# Mutational analysis of a nanobody designed against an arthropod kinase domain protein

Target, a protein kinase domain-containing protein from Arthropoda: MIYVDETDPIDENEEPPFQPRNVHVKKTNPTVEYTLGEELGRGKFGVVRLCFEKKSKKKLAAKFIKTISSQDRKDVEREVEIMCALQHPRLLQLYDAFDDGKNQMCLIMEW

Starting nanobody: QVQLVESGGGLVQAGGSLRLSCAASGSTSDIVLMGWYRQAPGKQRDFLAVILNKYTTNYADSVKGRFTISRDNAKNTAYLQMNSLKVEDTAVYYCAAISRTEGGKEYWGQGTQVTVSS

Backbone model:
């Protein structure tokens, strides 16, 4: 039979509901929990490196973001909050986050 | 409710540049993502770029290095800077936005035509 009613968005189809991680910014260095590897990319605001979670050996990406000002930190903290609740097929999923008080923050992402 | 209006399209020679704008109005404080797509005649809509903020963007391989997405949250506007345009870039360009409310509802503009002549 023809299914005529349609209100769906373009992307579907992972199993609903998705399971966002409950990520909070940790005040430690990411190397406590992750082994860092080769640089995967570099941009204006930071660098992305390969990394592995020590407990699980899970392959992940570590995005290091320059946070020179307190406003930079607030902006990145806001991103963490948004990404915990957001699943989008064109964005990597947030896995973990770190701010050890230096001039950078680290976001761990699934790929 | 969010409304999106694209502007900046038009006719341009190959090798040239255009900057598209997408102005959002309405409940704009709930917008978390903005993005650009395009659709050429007879083809499916293609993803081009998406932006969360200046730290977090993604691009289709076909436009990396030529197109740059940016966002001005004070103006609730997303931009697509398109350089080194090719005839193959001819399409209707659509802006999209995702709101954190209403279950992550997607909003789309009506599109703006870009025509690249040889």
């Amino acid at each position: 039979m023809i299914y005529v009613d349609e209100t769906d968005p373009i992307d579907e189809n992972e199993e609903p509901p998705f399971q966002p991680r409950n990520v909070h910014v940790k005040k430690t260095n990411p190397t406590v929990e992750y082994t860092l590897g080769e640089e995967l990319g570099r941009g204006k605001f930071g660098v992305v490196r390969l990394c592995f979670e020590k407990k699980s050996k899970k392959k992940l990406a570590a995005k290091f973001i320059k946070t020179i000002s307190s406003q930079d930190r607030k902006d990145v903290e806001r991103e963490v909050e948004i990404m915990c609740a957001l699943q989008h097929p064109r964005l990597l999923q947030l896995y973990d986050a770190f701010d050890d008080g230096k001039n950078q923050m680290c976001l761990i992402m699934e790929w | 409710q969010v409304q999106l209006v694209e502007s900046g399209g038009g006719l341009v020679q190959a090798g040239g540049s255009l900057r598209l704008s997408c102005a959002a109005s309405g409940s704009t404080s709930d917008i978390v993502l903005m993005g650009w797509y395009r659709q050429a005649p007879g083809k499916q809509r293609d993803f081009l770029a998406v932006i969360l903020n200046k730290y977090t963007t993604n691009y289709a391989d076909s436009v990396k290095g030529r197109f740059t997405i940016s966002r001005d949250n004070a103006k609730n506007t997303a931009y697509l800077q398109m350089n080194s345009l090719k005839v193959e870039d001819t399409a209707v360009y659509y802006c999209a936005a995702i709101s954190r409310t209403e279950g992550g509802k997607e909003y789309w503009g009506q599109g703006t035509q870009v025509t690249v002549s040889s």

The target site combines a helical stretch (Asp72, Asp75, Val76, Arg78, Glu79, Ile82, Met83), strand residues (Lys63, Ile65, Met109) and loop residues (Phe45, Leu86, His88, Arg90, Leu91, Leu92). The nanobody meets it mainly through CDR2, with support from CDR1, CDR3 and the framework. Numbering is sequential along each chain and follows no antibody scheme.

All structures and binding outcomes here are computed predictions, not measurements. Mutations are always in the nanobody, and their contact partners are target residues. Each mutant is built on and compared with the baseline, the best design so far.

## Y55I and T56Y

In CDR2, Tyr55 lies against target Phe45, Ile65 and Val76, while Thr56 hydrogen-bonds to Lys63 and Glu79. With Y55I and T56Y, predicted binding is improved, and this mutant becomes the baseline. Ile55 touches Phe45, Asp75, Val76 and Glu79. Tyr56 reaches Leu91 and Met109 and hydrogen-bonds to the backbone of Arg90 and Leu92. The larger ring may cover more nonpolar surface, though neither mutation is isolated.

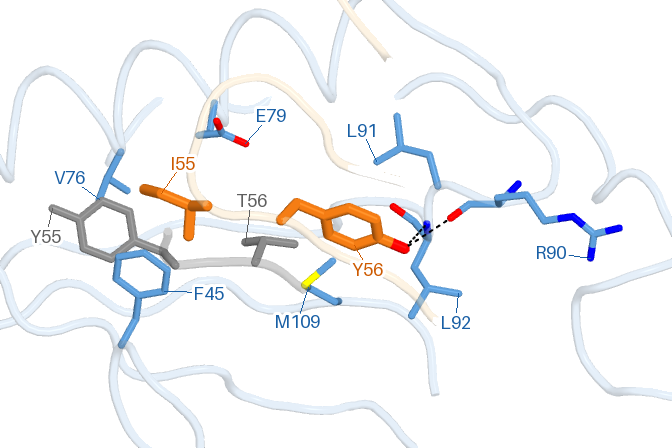
Y55I and T56Y near target Phe45, Glu79 and Leu91, with old side chains gray, new ones orange and target residues blue. Each close-up shows one of several predicted models, with close polar atoms joined by dashes; the text goes by what most predictions agree on, which may be fewer bonds.

## K54L and E106D

CDR2 Lys54 forms a salt bridge with target Asp75, and CDR3 Glu106 grazes His88. The K54L, E106D mutant is a poorer predicted binder and is discarded. Leu54 still touches Asp75 but cannot pair with its charge, a plausible cause because Asp106 remains peripheral.

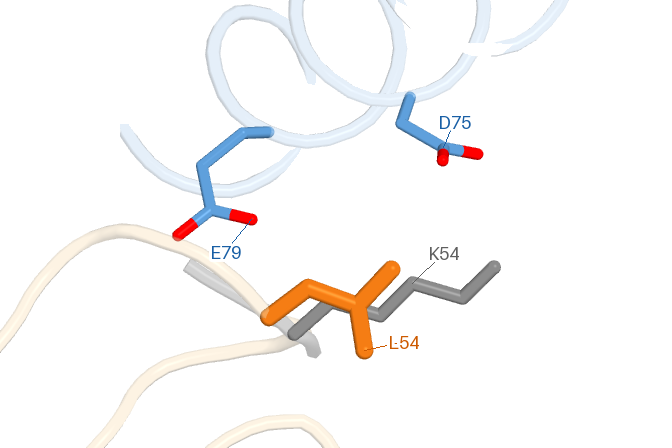
K54L beside target Asp75 and Glu79.

## N58S and E106S

Serines replace CDR2 Asn58, which hydrogen-bonds to the backbone of target Arg90, and Glu106, near His88. Predicted binding is greatly reduced, and the baseline stands. No reliable complex emerges. Ser58 may be too short to keep the hydrogen bond, but the two effects cannot be separated.

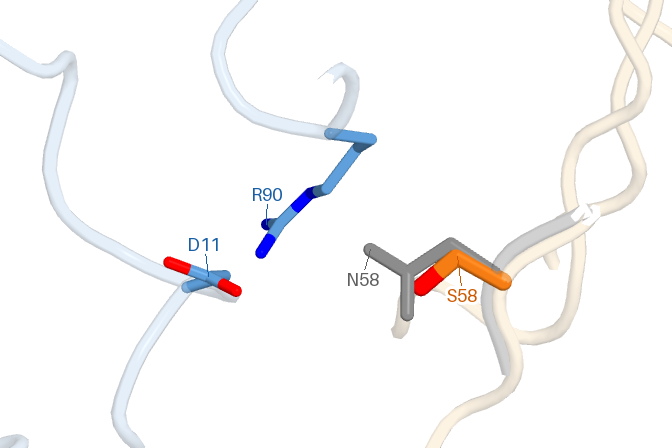
N58S overlaid on the baseline complex, with target Asp11 and Arg90.

## N53M

Methionine replaces CDR2 Asn53, which rests against target Ile82. Predicted affinity is much higher, and N53M joins the baseline. Met53 spans Arg78, Glu79 and Ile82, while nanobody Lys54 gains contact with Phe45. The longer, nonpolar side chain probably suits both Ile82 and the hydrocarbon portions of its charged neighbours.

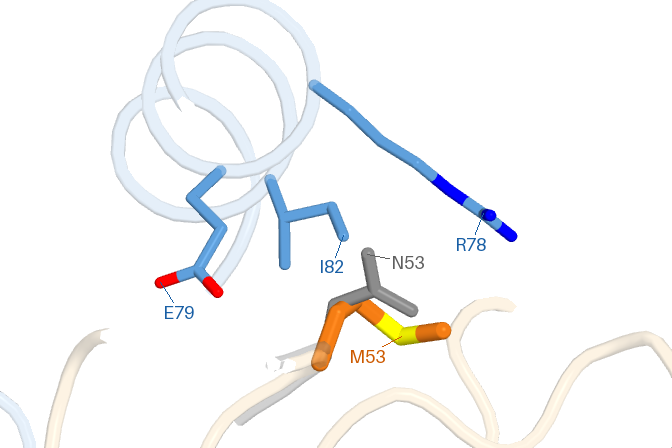
N53M beside target Arg78, Glu79 and Ile82.

## L33H

CDR1 Leu33, here changed to histidine, contacts target Leu86 and His88. The mutant is predicted to bind far worse and is dropped. Its placement on the target is uncertain, but a polar ring may fit poorly where leucine makes nonpolar contacts.

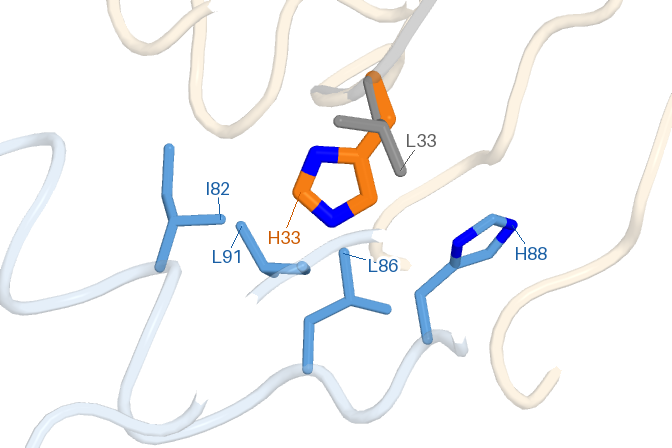
L33H overlaid on the baseline complex, with target Leu86, His88 and Leu91.

## K54Q and I98G

Lys54 touches target Phe45 and pairs with Asp75, while CDR3 Ile98 lies against Leu86 and His88. Together, K54Q and I98G are predicted to impair binding severely and are not kept. Gln54 trades the salt bridge for a hydrogen bond, and Gly98 makes no lasting contact. Nanobody Leu52 loses Leu91, although Glu106 gains a hydrogen bond to His88. Lost charge pairing and lost nonpolar contact could both contribute.

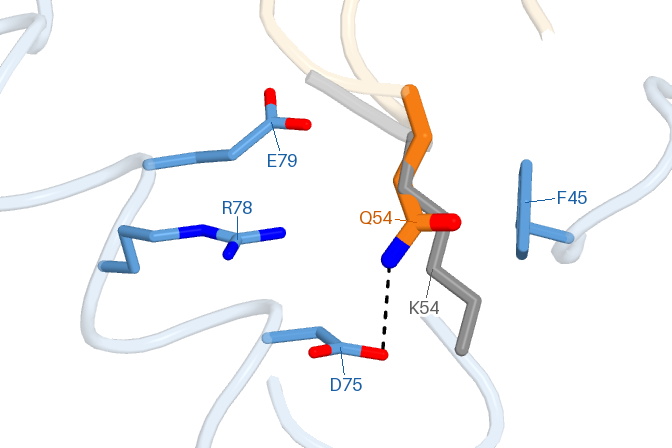
K54Q with target Phe45, Asp75 and Glu79.

## L33G, V50N, I55L and E106P

These mutations alter Leu33 (against target Leu86 and His88), CDR2 Val50 (against Arg90), Ile55 (against Phe45, Ile65 and the helix) and Glu106 (near His88). Predicted affinity is far lower, so the baseline stays. Without a dependable model of the complex, contacts cannot explain the loss.

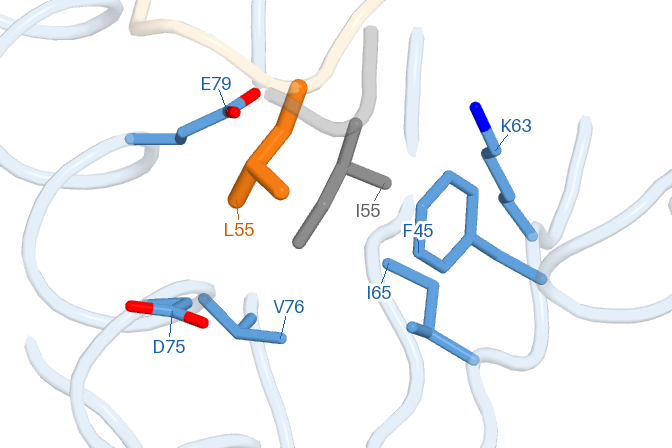
I55L from the combined mutant, overlaid on the baseline complex with target Phe45, Ile65 and Val76.

## I55L

This mutant changes only Ile55, which contacts target Phe45, Ile65, Asp75, Val76 and Glu79. Predicted binding is reduced, and isoleucine is retained. Leu55 keeps the helix contacts but loses Phe45 and Ile65. Because the two side chains are isomers, shape appears to matter beyond hydrophobicity.

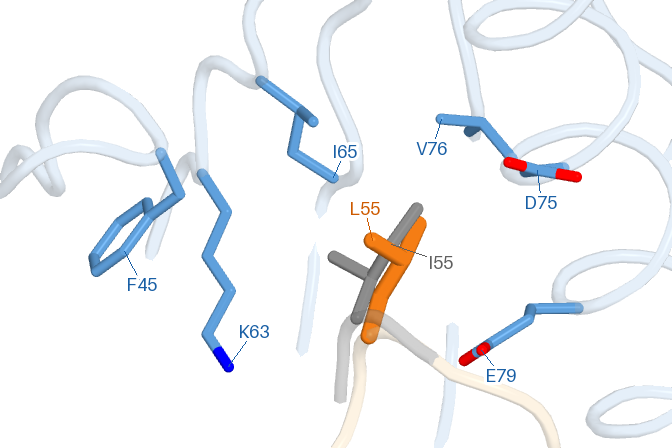
I55L with target Phe45, Ile65 and Val76.

## M53L, K54R, I55F and R100I

Met53, Lys54 and Ile55 line the target helix, the latter two also touching Phe45, while CDR3 Arg100 skims Glu81 and Ile82. With M53L, K54R, I55F and R100I, the mutant is a better predicted binder and becomes the baseline.

Arg54 forms salt bridges with both Asp72 and Asp75. Phe55 keeps isoleucine's contacts and adds a backbone hydrogen bond to Lys63. Leu53 retains Glu79 and Ile82, and Ile100 reaches Leu86. Broader charge pairing and the aromatic ring may help, but individual contributions are unresolved.

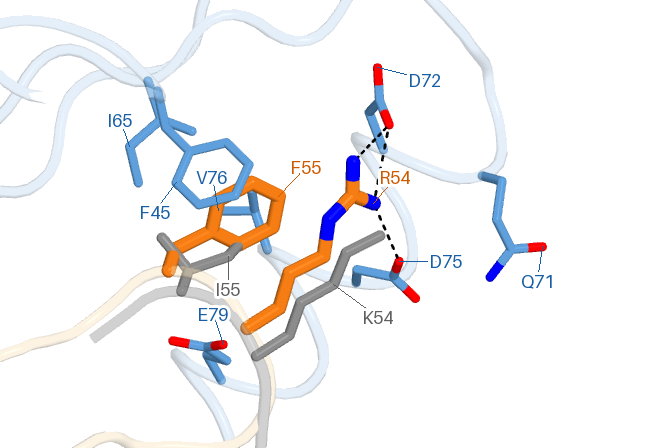
I55F and K54R with target Phe45, Ile65, Asp72 and Asp75.

## Y56I

Tyr56 contacts target Met83, Leu91, Leu92 and Met109 and hydrogen-bonds to the backbone of Arg90 and Leu92. With isoleucine here, predicted binding is essentially unchanged, and the baseline keeps tyrosine. Ile56 instead meets Lys63, Met83 and Leu107, which may offset the lost interactions.

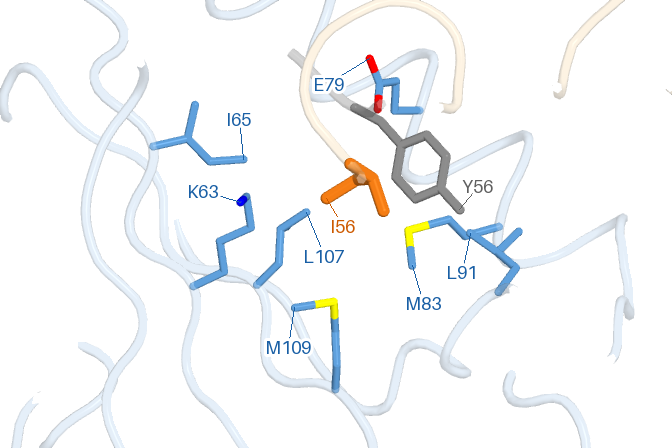
Y56I with target Lys63, Met83, Leu91 and Leu107.

## I100R

Ile100, which touches target Leu86, reverts to arginine. Predicted affinity is about the same, and Ile100 stays. Arg100 only brushes Ile82, and nanobody Leu53 gains Arg78. The earlier four-mutation gain therefore probably arises in CDR2.

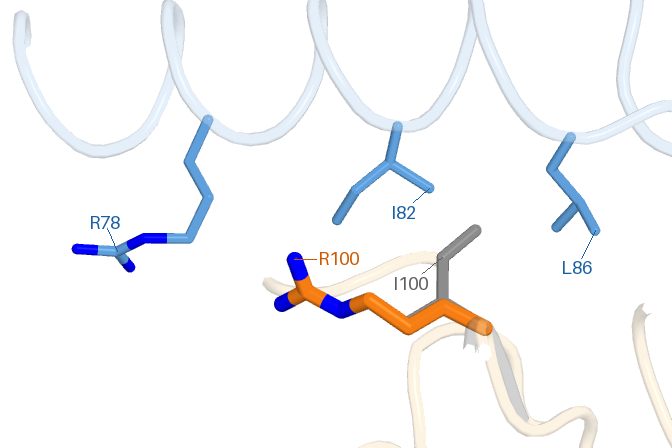
I100R with target Arg78, Ile82 and Leu86.

## Y56I, E102G, G104P and K105I

Y56I, at the contact with target Met83 and Leu91, is combined with E102G, G104P and K105I in CDR3, where Gly104 grazes Leu86 and the other two lack stable contacts. The mutant is predicted to bind worse and is set aside. Ile56 sits much as before, and the three CDR3 positions gain no contacts. Since Y56I alone is neutral, altered CDR3 conformation is a possible cause, though the contacts do not show it.

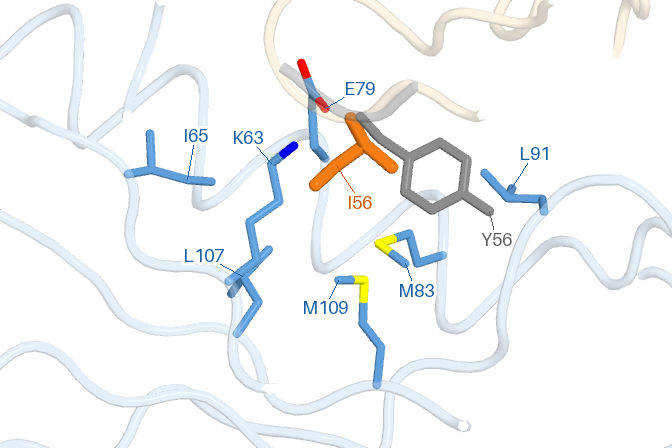
Y56I in the combined mutant, with target Lys63, Glu79, Met83 and Leu107.

## Y56F and T57Q

Y56F removes the hydroxyl from Tyr56, which bonds to the target backbone at Arg90 and Leu92, and T57Q replaces a CDR2 residue grazing Lys63. Predicted affinity is lower, and neither is adopted. Phe56 loses those bonds and contacts Lys63, Ile65, Glu79, Met83, Leu107 and Met109, while Gln57 has no steady partner. Ile56 lacks the bonds without penalty, so the ring's placement or T57Q may be responsible.

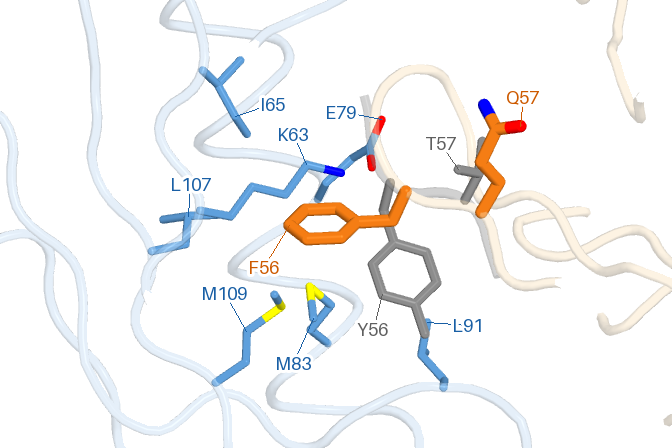
Y56F and T57Q with target Lys63, Met83, Leu91 and Met109.

## V32D, R54N, F55Y and N58W

The replaced residues are CDR1 Val32 (against target Ile82), Arg54 (paired with Asp72 and Asp75), Phe55 (against Phe45 and Ile65) and Asn58 (bonded to Arg90). Predicted binding is sharply reduced, and the baseline is kept. The mutant cannot be placed reliably, leaving the cause unresolved.

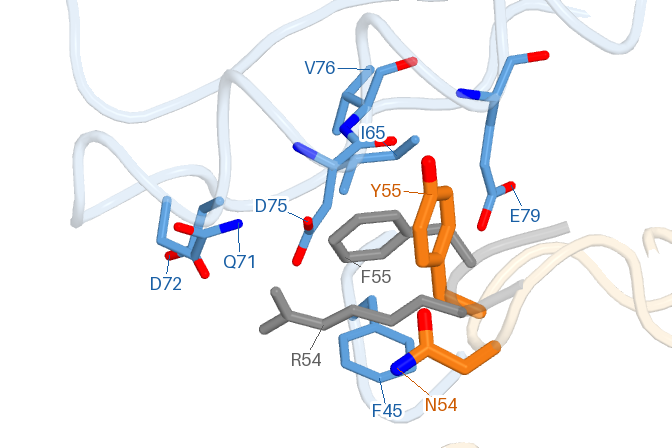
F55Y and R54N overlaid on the baseline complex, with target Phe45, Asp72 and Asp75.

## L33T, L53R, Y56M and N58F

This set changes Leu33 (against target Leu86 and His88), Leu53 (against Glu79 and Ile82), and Tyr56 and Asn58 (both bonded to the Arg90 backbone). The mutant is a far poorer predicted binder and is rejected. Its binding geometry is uncertain, though making two nonpolar contact residues polar may contribute.

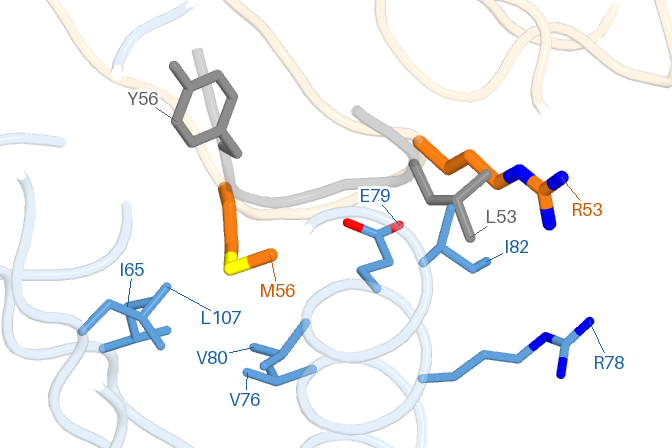
Y56M and L53R with target Arg78, Glu79, Ile82 and Leu107.

## D30G, R54K, Y56T and I100R

CDR1 Asp30 has no stable target contact, Arg54 pairs with Asp72 and Asp75, Tyr56 lies against Met83 and Leu91, and Ile100 touches Leu86. Together, D30G, R54K, Y56T and I100R are predicted to impair binding and are not carried forward. Lys54 keeps only the Asp72 salt bridge, and Thr56 hydrogen-bonds to Glu79 but gives up tyrosine's nonpolar contacts. Nanobody Ile98 also loses Leu86. As I100R alone is neutral, positions 54 and 56 are the likelier causes.

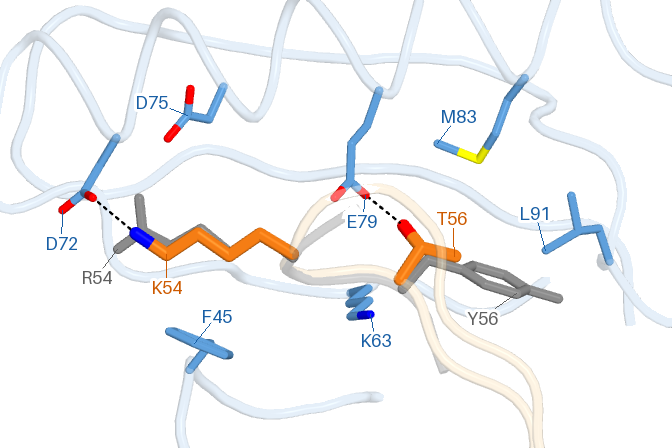
Y56T and R54K with target Asp72, Asp75, Glu79 and Met83.

## The design carrying N53L, K54R, Y55F, T56Y and R100I

The best design overall, predicted to bind far better than the starting nanobody: QVQLVESGGGLVQAGGSLRLSCAASGSTSDIVLMGWYRQAPGKQRDFLAVILLRFYTNYADSVKGRFTISRDNAKNTAYLQMNSLKVEDTAVYYCAAISITEGGKEYWGQGTQVTVSS

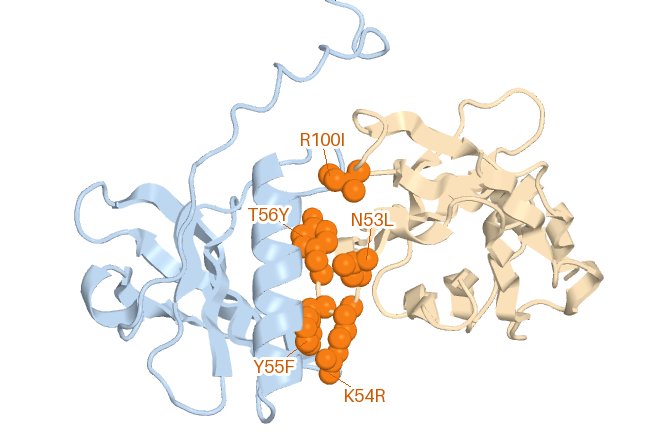
The final complex, with the target pale blue, the nanobody pale orange and side chains that differ from the start as orange spheres.

The predictions favor an interface carried by CDR2. Nanobody position 53 suits a nonpolar side chain, methionine or leucine, against target Ile82. Position 54 appears to prefer a positive charge, with arginine reaching both Asp72 and Asp75. Position 55 suits phenylalanine or isoleucine, which can reach Phase45's neighbourhood at target Phe45 and Ile65, and position 56 accepts tyrosine or isoleucine against Met83. Nanobody Leu33 and Ile98 cover target Leu86 and His88, Asn58 bonds to the Arg90 backbone, and position 100 tolerates isoleucine or arginine.

The predictions disfavor histidine at 33 and leucine at 55. Combined mutants also argue, less directly, against neutralizing position 54, shrinking 56 or 98, replacing Asn58, or introducing glycine and proline into CDR3.